Client: What is the target, and where does the antibody sit?

Consultant: It is a bacterial peroxiredoxin of the Ohr subfamily, enzymes that reduce organic hydroperoxides. The site spans exposed strands, a helix and nearby loops. All structures and binding outcomes here are computed, not measured.

Client: The target sequence is MSDSLYTASVSVTHGRGGTARSDDGKLDVTLAPPAALGGDGAGTNPEQLFAAGFAACYLSALGAVARRARTKLPELSATSHVDLRRADDGGFELAVDIVVTVPADSVGQVRPLLAEAEKTCPYSRATRGNINVSIDVRGS

The starting antibody Fv is VH: EVQLVESGGGLVKPGGSLKLSCTASGFSLSEYHMSWVRQTPEKRLEWVAFINRIEGSTYYPDTVKGRFTISRDNAENTLYLQMSSLKSEDTAIYYCARDYKRALKYWGLGTTLTVSS VL: DIQMTQSPSSLSASLGGRVTITCKASQDINGYLAWYQHKPGKGPRLLIHYASRLQPGIPSRFSGSGSGRDYSFSISNLEPEDVATYYCLQGYEDLSFGAGTKLELK

Here is the predicted structure of the unmutated complex.
């Protein structure tokens, strides 16, 4: 049994060549295929939107895990790499790598938290067991 | 079609060194996480090295850490395992394998390392 | 380190029969459990990933289930080609294999 906490609504006028707009106007972007997929690259794309959402969600989960562990997180950022690839059955699928960047002397503090954050992150839970997802930490 | 071919195994004395190779075809090594796994004479499978596709970070179990180094040459599409300070317990068949959703789907046939005096 | 306890170490069963192999992890592995078939002279063959998801081309008489720390693998309607050693693998943190189960036909 689950309860809804929040619903985001986004209207898309055309597939990869249109616009995406939320009903509150907070997301309002042009979509265009990247050059690698034959487009002019004049907008964002589903892979970039997924990458942004996943990285933001994961960092939020990492923060919550750190608070429960009574660990002060250093300044950190994350880069999410979302790969569009062919699946074994001939269809398309995504693969995701998230790299959390922290000061070099904080890597040992943060690395133990990564797996627990993955358990709680909604994007991780939605993709778990279905596509390649890896999470790593490196020093800056 | 995905293929992995290991080579470079042989007989080495304790304390020696050996470099294994794994040539990939049908895919680019730079796009997948890769691992080395060994099968001991007791028929146990043991993971011994991992390399991340994005930043190339590497991981090892404590049993080989400091003695084994995984690396890759993307231009030659070849994965390597440099082994040093070899011990008799390193005797095994060594496989390279490609990641698949936190499992290993594509494996080679293996190359055998024997460490004996 | 996550330890995988696989049982039994060996078993013998009749053609057409059913066998079950279990793996228990030393901690919750979040469903990241795979099953392999291994025959001499070949690389291991992935049968199942994420506890229960059958690989394309693998017969439906192979199945897996489980969650948390406890996982099981079954082969029904045993055939001669199923003679092999079977391993579980956890992929939650690093990689750890079970000790293997050697299957023989009576």
């Amino acid at each position: 049994m689950s309860d809804s906490l929040y619903t985001a609504s986004v209207s898309v006028t055309h597939g990869r060549g249109g616009t995406a707009r939320s009903d509150d106007g907070k997301l309002d972007v042009t979509l265009a295929p990247p050059a690698a997929l034959g487009g002019d690259g004049a907008g964002t794309n589903p892979e970039q939107l997924f990458a942004a959402g996943f990285a933001a969600c994961y960092l939020s989960a990492l923060g919550a895990v750190a608070r429960r562990a009574r660990t002060k997180l250093p300044e950190l950022s994350a880069t999410s790499h979302v790969d569009l690839r062919r699946a074994d059955d001939g269809g398309f699928e995504l693969a995701v790598d998230i790299v959390v960047t922290v000061p070099a002397d904080s890597v040992g503090q943060v690395r133990p938290l990564l797996a627990e954050a993955e358990k709680t992150c909604p994007y991780s839970r939605a993709t778990r067991g279905n596509i390649n997802v890896s999470i790593d930490v490196r020093g800056s | 079609e995905v293929q992995l071919v290991e080579s470079g195994g042989g007989l080495v004395k304790p304390g020696g060194s050996l470099k294994l190779s794994c040539t990939a075809s049908g895919f680019s090594l730079s796009e997948y996480h890769m691992s080395w796994v060994r099968q001991t004479p007791e028929k146990r499978l043991e993971w011994v090295a991992f390399i991340n596709r994005i930043e190339g970070s590497t991981y090892y179990p404590d049993t080989v850490k400091g003695r084994f180094t995984i690396s890759r040459d993307n231009a030659e599409n070849t994965l390597y395992l440099q082994m040093s300070s070899l011990k008799s317990e390193d005797t095994a068949i060594y496989y390279c394998a490609r990641d698949y959703k936190r499992a290993l789907k594509y494996w080679g046939l293996g190359t055998t390392l024997t460490v004996s005096s | 380190d996550i330890q995988m306890t696989q049982s039994p170490s060996s078993l013998s069963a009749s053609l057409g029969g059913r066998v079950t192999i279990t793996c228990k992890a030393s901690q919750d592995i979040n469903g990241y459990l795979a099953w392999y078939q291994h025959k001499p002279g070949k690389g291991p063959r992935l049968l199942i990933h994420y506890a229960s998801r059958l690989q394309p081309g693998i017969p439906s008489r192979f199945s897996g289930s489980g969650s948390g720390r406890d996982y099981s693998f079954s082969i029904s309607n045993l055939e001669p080609e199923d003679v092999a050693t079977y391993y579980c693998l956890q992929g939650y943190e690093d990689l750890s294999f079970g000790a293997g189960t050697k299957l023989e036909l009576k």

Consultant: Numbering runs sequentially along each chain. Antibody residues are marked heavy or light; the others are the target's. Each variant is compared with the parent, the best design so far.

Client: What does heavy His33Asn do?

Consultant: This CDR-H1 histidine hydrogen-bonds to target Asp97 and Ser134. Computed binding goes up, making this the parent. Asparagine only grazes those residues, but heavy Asn52 gains a hydrogen bond to Ser134, so a smaller side chain may let its neighbor settle against the strand.

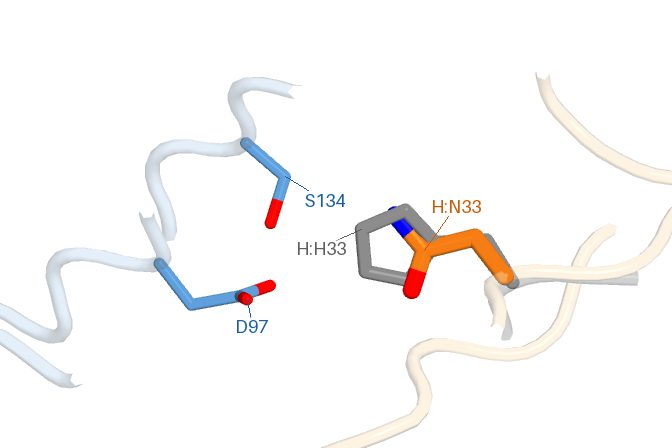
Heavy His33Asn near Asp97 and Ser134, with the old side chain gray, the new one orange and target residues blue. The close-ups each come from a single predicted structure, whose polar contacts are dashed; a bond that most other predictions lack is treated as absent in the text.

Client: And heavy Asn52Tyr, in CDR-H2?

Consultant: The asparagine makes that new bond to Ser134. Computed binding holds level, so the parent stays. Tyrosine lies along Ser134, Ile135 and Asp136 and hydrogen-bonds to the Ile135 backbone, apparently an even trade.

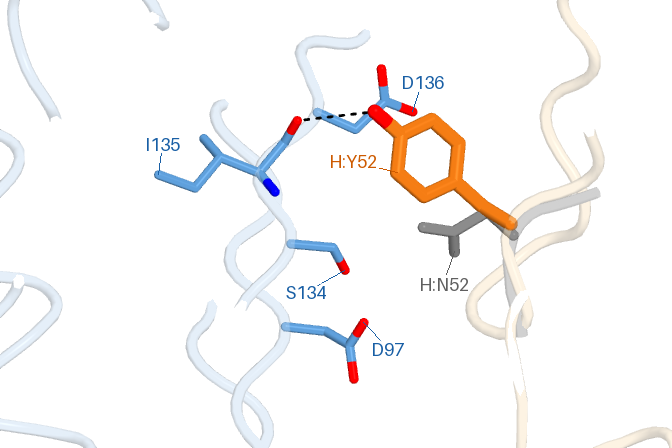
Heavy Asn52Tyr beside target Ser134, Ile135 and Asp136.

Client: What about heavy Asn52Tyr/heavy Tyr59Leu/light Tyr50Val?

Consultant: Heavy Asn52 bonds to Ser134, heavy Tyr59 to Asp136, and light Tyr50 to Arg128 while also touching Gly129. The calculation favors the combination, and all three carry forward. Heavy Tyr52 again covers the strand, heavy Leu59 meets Arg111, and light Val50 keeps the Gly129 contact. Better packing may outweigh the lost hydrogen bonds, but no single mutation can be credited.

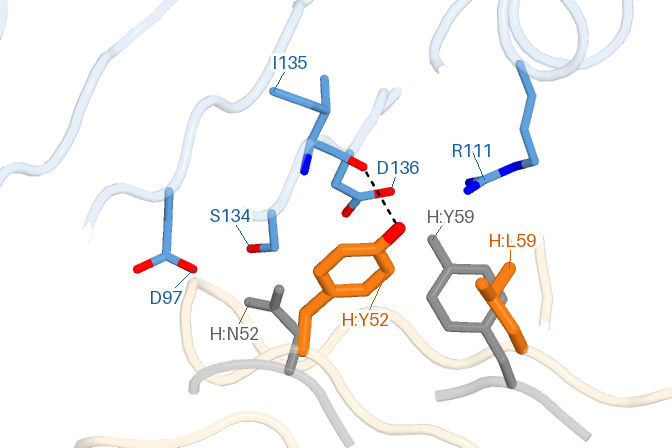
Heavy Asn52Tyr/Tyr59Leu near target Arg111, Ser134, Ile135 and Asp136.

Client: How does light Gly91Ala fare?

Consultant: This CDR-L3 glycine has no lasting target contact. Computed binding is essentially unchanged, and the parent stands. Alanine makes none either, so its methyl probably adds little.

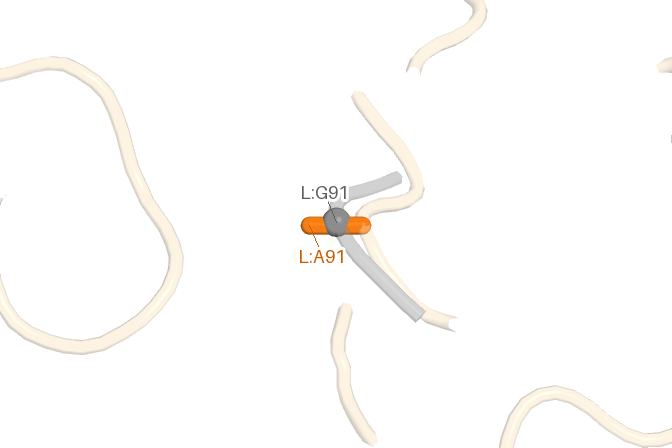
Light Gly91Ala, with no target residue close enough to draw.

Client: Heavy Glu55Leu?

Consultant: In the parent, this CDR-H2 glutamate forms a salt bridge with Arg138. Computed binding goes up, and the variant becomes the parent. Leucine rests against that same arginine. Exposed salt bridges compete with water, so nonpolar contact with arginine's long side chain may be worth more.

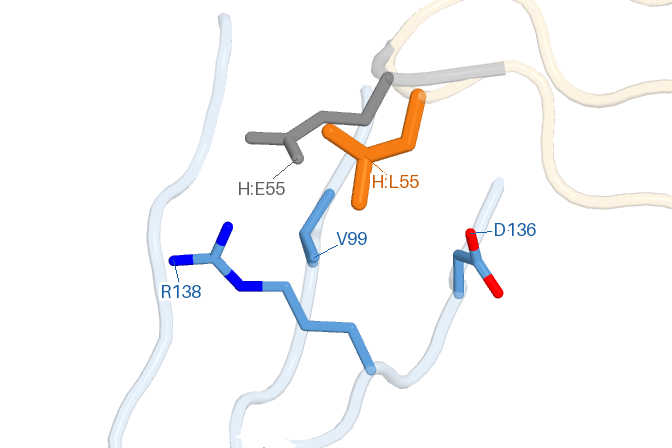
Heavy Glu55Leu near target Val99, Asp136 and Arg138.

Client: What happens with heavy Tyr52Lys/heavy Ser57Pro/light Tyr32Gly?

Consultant: Heavy Tyr52 covers Ile135 and Asp136, heavy Ser57 hydrogen-bonds to Asp136, and light Tyr32 leans on Arg128. The calculation strongly disfavors the set. No reliable complex emerges, so losing both rings and a hydroxyl is only a plausible cause.

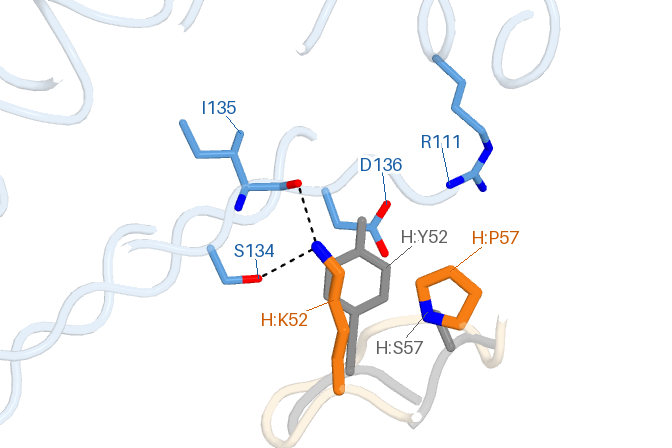
Heavy Tyr52Lys/Ser57Pro near target Ser134, Ile135 and Asp136.

Client: And heavy Arg53Asn?

Consultant: This CDR-H2 arginine forms a salt bridge with Asp97, though it sits near the like charge of Arg85. Computed binding goes down sharply. Asparagine still hydrogen-bonds to Asp97, but the charge pairing is gone and heavy Tyr52 stops packing against Ile135. Arginine's charge and reach seem to outweigh any repulsion.

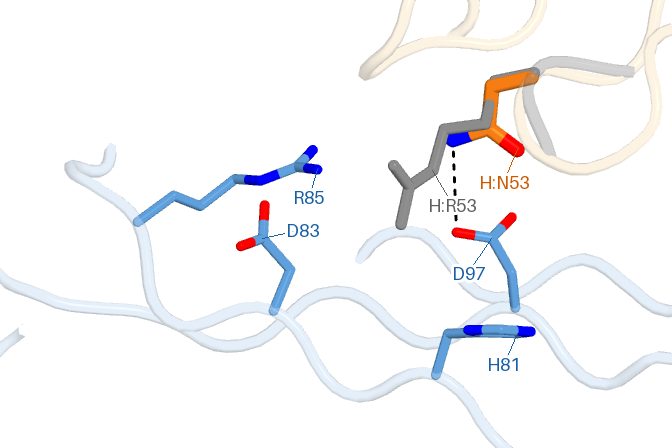
Heavy Arg53Asn among target His81, Asp83, Arg85 and Asp97.

Client: What of heavy Ser57His?

Consultant: The serine hydrogen-bonds to Asp136. The calculation has no real preference, so serine stays. Histidine preserves the bond and adds packing against Asp136 and Arg138, suggesting that extra bulk fits but earns little.

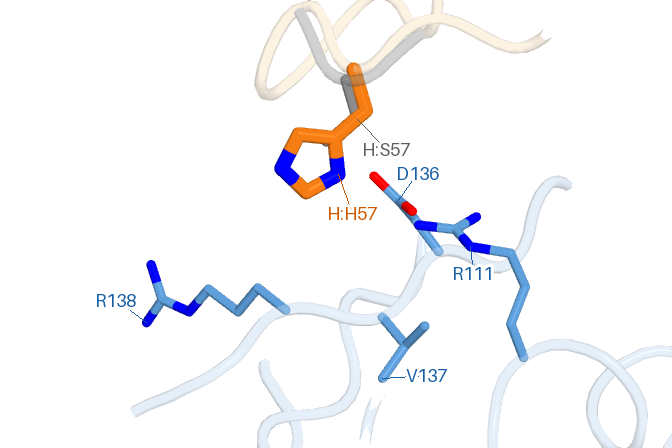
Heavy Ser57His near target Asp136 and Arg138.

Client: Light Asn30Trp, in CDR-L1?

Consultant: The asparagine touches Lys119, and its backbone bonds to Arg128. This variant is disfavored by the calculation. Tryptophan keeps both and spreads onto Glu118, Ser124 and Arg125, while light Asp28 loses packing against Lys119 and light Tyr92 loses a bond to Glu116. The large ring may unsettle its neighbors on this charged surface.

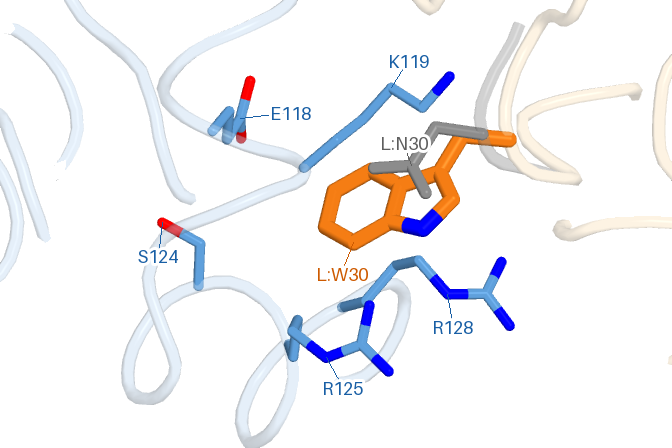
Light Asn30Trp beside target Glu118, Lys119, Ser124, Arg125 and Arg128.

Client: How about heavy Asp99Pro?

Consultant: This CDR-H3 aspartate only brushes Asn132. Computed binding goes down. Proline makes no stable contact, and so small a loss hardly explains the result; its rigid backbone may distort the loop.

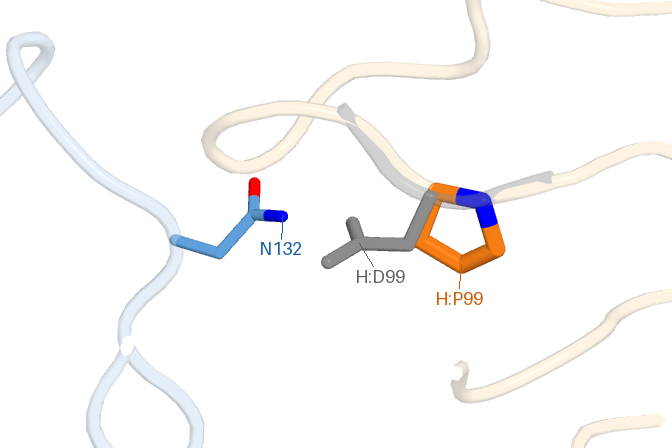
Heavy Asp99Pro near target Asn132.

Client: And heavy Ser28Thr/Asn33Ala/Arg102Lys?

Consultant: Heavy Ser28 is clear of the target, heavy Asn33 hydrogen-bonds to Ser134 in the current parent, and heavy Arg102 binds Glu118 and the Val133 backbone. Computed binding goes down steeply. Threonine stays clear and lysine keeps arginine's contacts, but alanine loses Ser134, and light-chain packing on Lys119 thins. The missing Ser134 bond is a suspect, though it is not isolated.

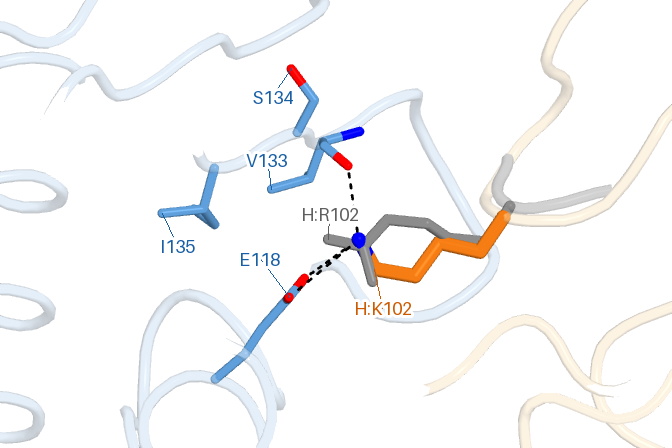
Heavy Arg102Lys near target Glu118 and Val133.

Client: What does heavy Asn33His/Arg53Ile/Asp99Tyr give?

Consultant: The original residues meet Ser134, Asp97 and, faintly, Asn132. The combination is heavily disfavored by the calculation, with no dependable binding arrangement. Losing the Asp97 salt bridge may contribute, as may the return of histidine.

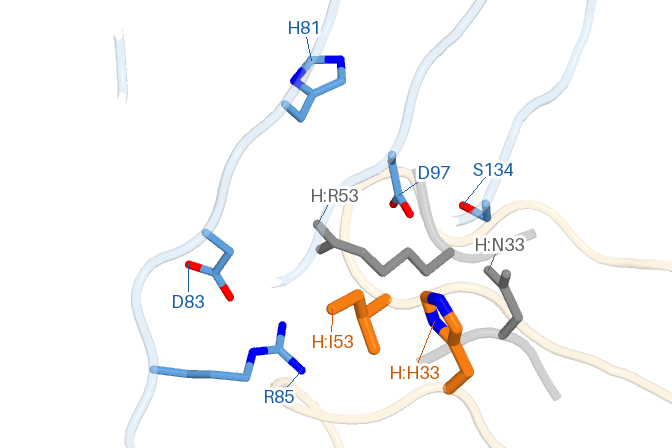
Heavy Asn33His/Arg53Ile near target Asp83, Arg85, Asp97 and Ser134.

Client: Heavy Ile54Leu/light Val50Tyr/light Tyr92Arg?

Consultant: Heavy Ile54 touches His81 and Asp97, and light Val50 touches Gly129. Light Tyr92 lies against Ala115 and Lys119 and hydrogen-bonds to Glu116. Computed binding goes down. Leucine keeps only His81, the restored tyrosine reaches Arg128, and arginine pairs with Glu116 but leaves Lys119. The new salt bridge may not repay the lost packing, though the causes cannot be separated.

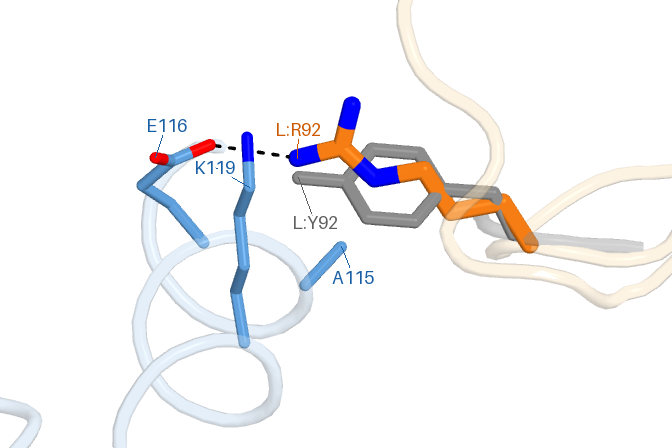
Light Tyr92Arg beside target Ala115, Glu116 and Lys119.

Client: What about heavy Asn33Ala/Tyr52His/Ser57Thr?

Consultant: These positions hydrogen-bond to Ser134, the Ile135 backbone and Asp136, respectively. The calculation disfavors the variant by a wide margin. Threonine keeps its bond, but alanine loses Ser134 and histidine touches only Asp136. A looser hold on this strand is the likely cost.

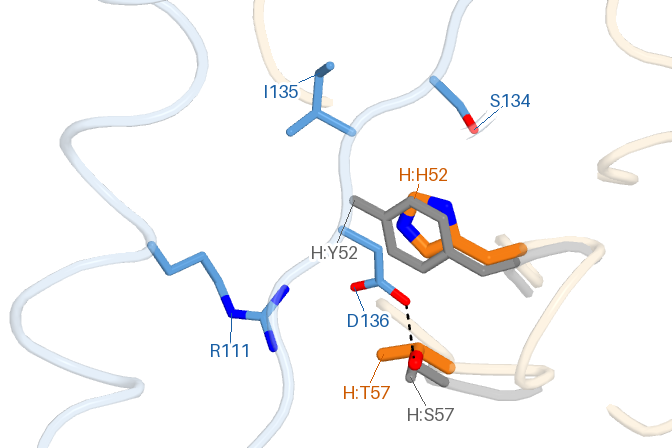
Heavy Tyr52His/Ser57Thr near target Ser134, Ile135 and Asp136.

Client: And heavy Leu55Gln/Lys101Tyr/Arg102Asn?

Consultant: Heavy Leu55 rests on Arg138, heavy Lys101 runs along Gly129 to Asn132, and heavy Arg102 holds Glu118 and Val133. Computed binding goes far down, and the antibody cannot be placed reliably. Removing both CDR-H3 positive charges could be responsible, but heavy Leu55 changes too.

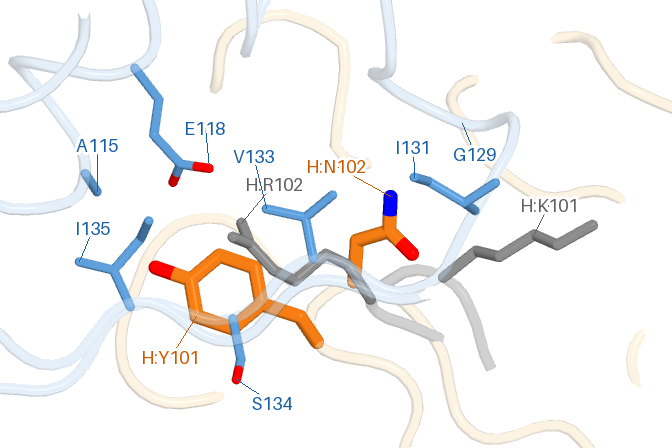
Heavy Lys101Tyr/Arg102Asn, overlaid on the parent's pose, near target Glu118, Gly129, Ile131 and Val133.

Client: How does heavy Tyr52Leu compare?

Consultant: The tyrosine packs against Ile135 and Asp136 and bonds to the Ile135 backbone. Leucine is strongly disfavored by the calculation. It touches only Asp136, and heavy Leu59 leaves Arg111. Since asparagine and tyrosine tied earlier, hydrogen bonding to this strand may matter more than size.

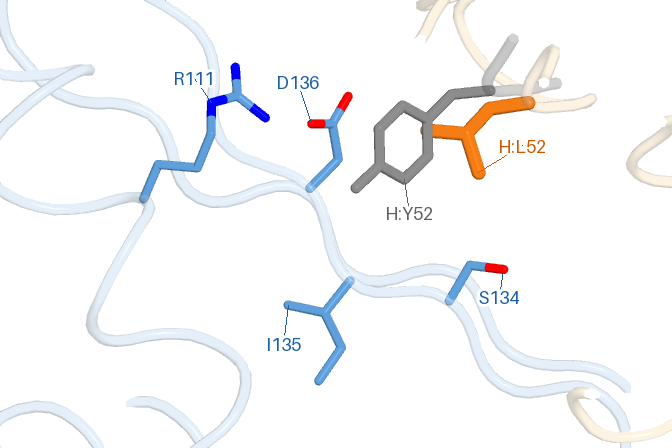
Heavy Tyr52Leu near target Arg111, Ile135 and Asp136.

Client: And heavy Ser57Val?

Consultant: The serine's hydroxyl bonds to Asp136. Computed binding goes down greatly. Valine scarcely reaches Asp136, and nearby packing on Ile135 and Arg111 disappears. Histidine was tolerated, so the problem is probably the missing hydrogen-bond donor.

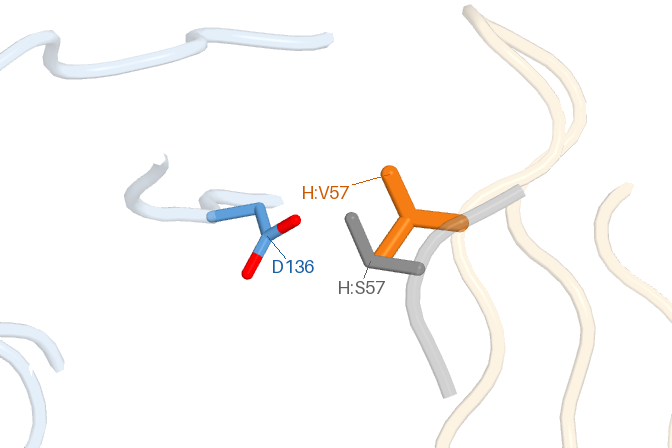
Heavy Ser57Val beside target Asp136.

Client: Which design is best overall?

Consultant: The one carrying heavy His33Asn/Asn52Tyr/Glu55Leu/Tyr59Leu and light Tyr50Val. Its computed binding is far above the starting antibody's, and its interface is confidently predicted.

Its sequences are VH: EVQLVESGGGLVKPGGSLKLSCTASGFSLSEYNMSWVRQTPEKRLEWVAFIYRILGSTLYPDTVKGRFTISRDNAENTLYLQMSSLKSEDTAIYYCARDYKRALKYWGLGTTLTVSS VL: DIQMTQSPSSLSASLGGRVTITCKASQDINGYLAWYQHKPGKGPRLLIHVASRLQPGIPSRFSGSGSGRDYSFSISNLEPEDVATYYCLQGYEDLSFGAGTKLELK

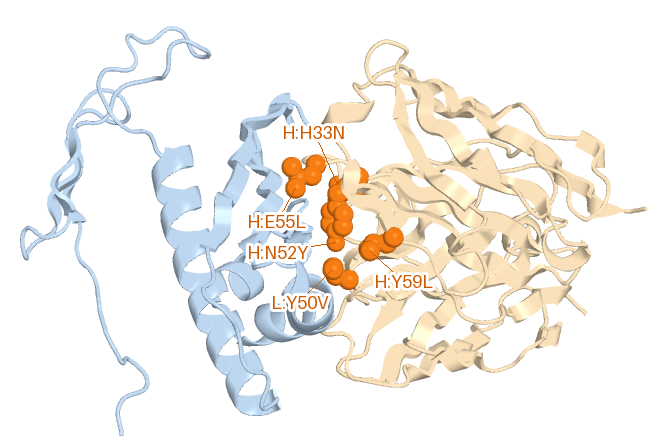
The final complex, with the target pale blue, the antibody pale orange and side chains that differ from the start as orange spheres.

Client: So what does this target want from a binder?

Consultant: The predictions favor hydrogen bonds along the Ser134 to Asp136 strand, from a compact asparagine at heavy 33, tyrosine at heavy 52, and serine or histidine at heavy 57. They favor arginine at heavy 53 facing Asp97, and leucine over glutamate at heavy 55 against Arg138.

Heavy Leu59 and light Val50 are supported only as part of a combination. Heavy Lys101 along the loop, heavy Arg102 at Glu118 and light Tyr92 on the helix also look worth keeping, though none is changed alone.

The predictions argue against aliphatic residues at heavy 52 or 57, losing the charge at heavy 53, proline at heavy 99 and tryptophan at light 30.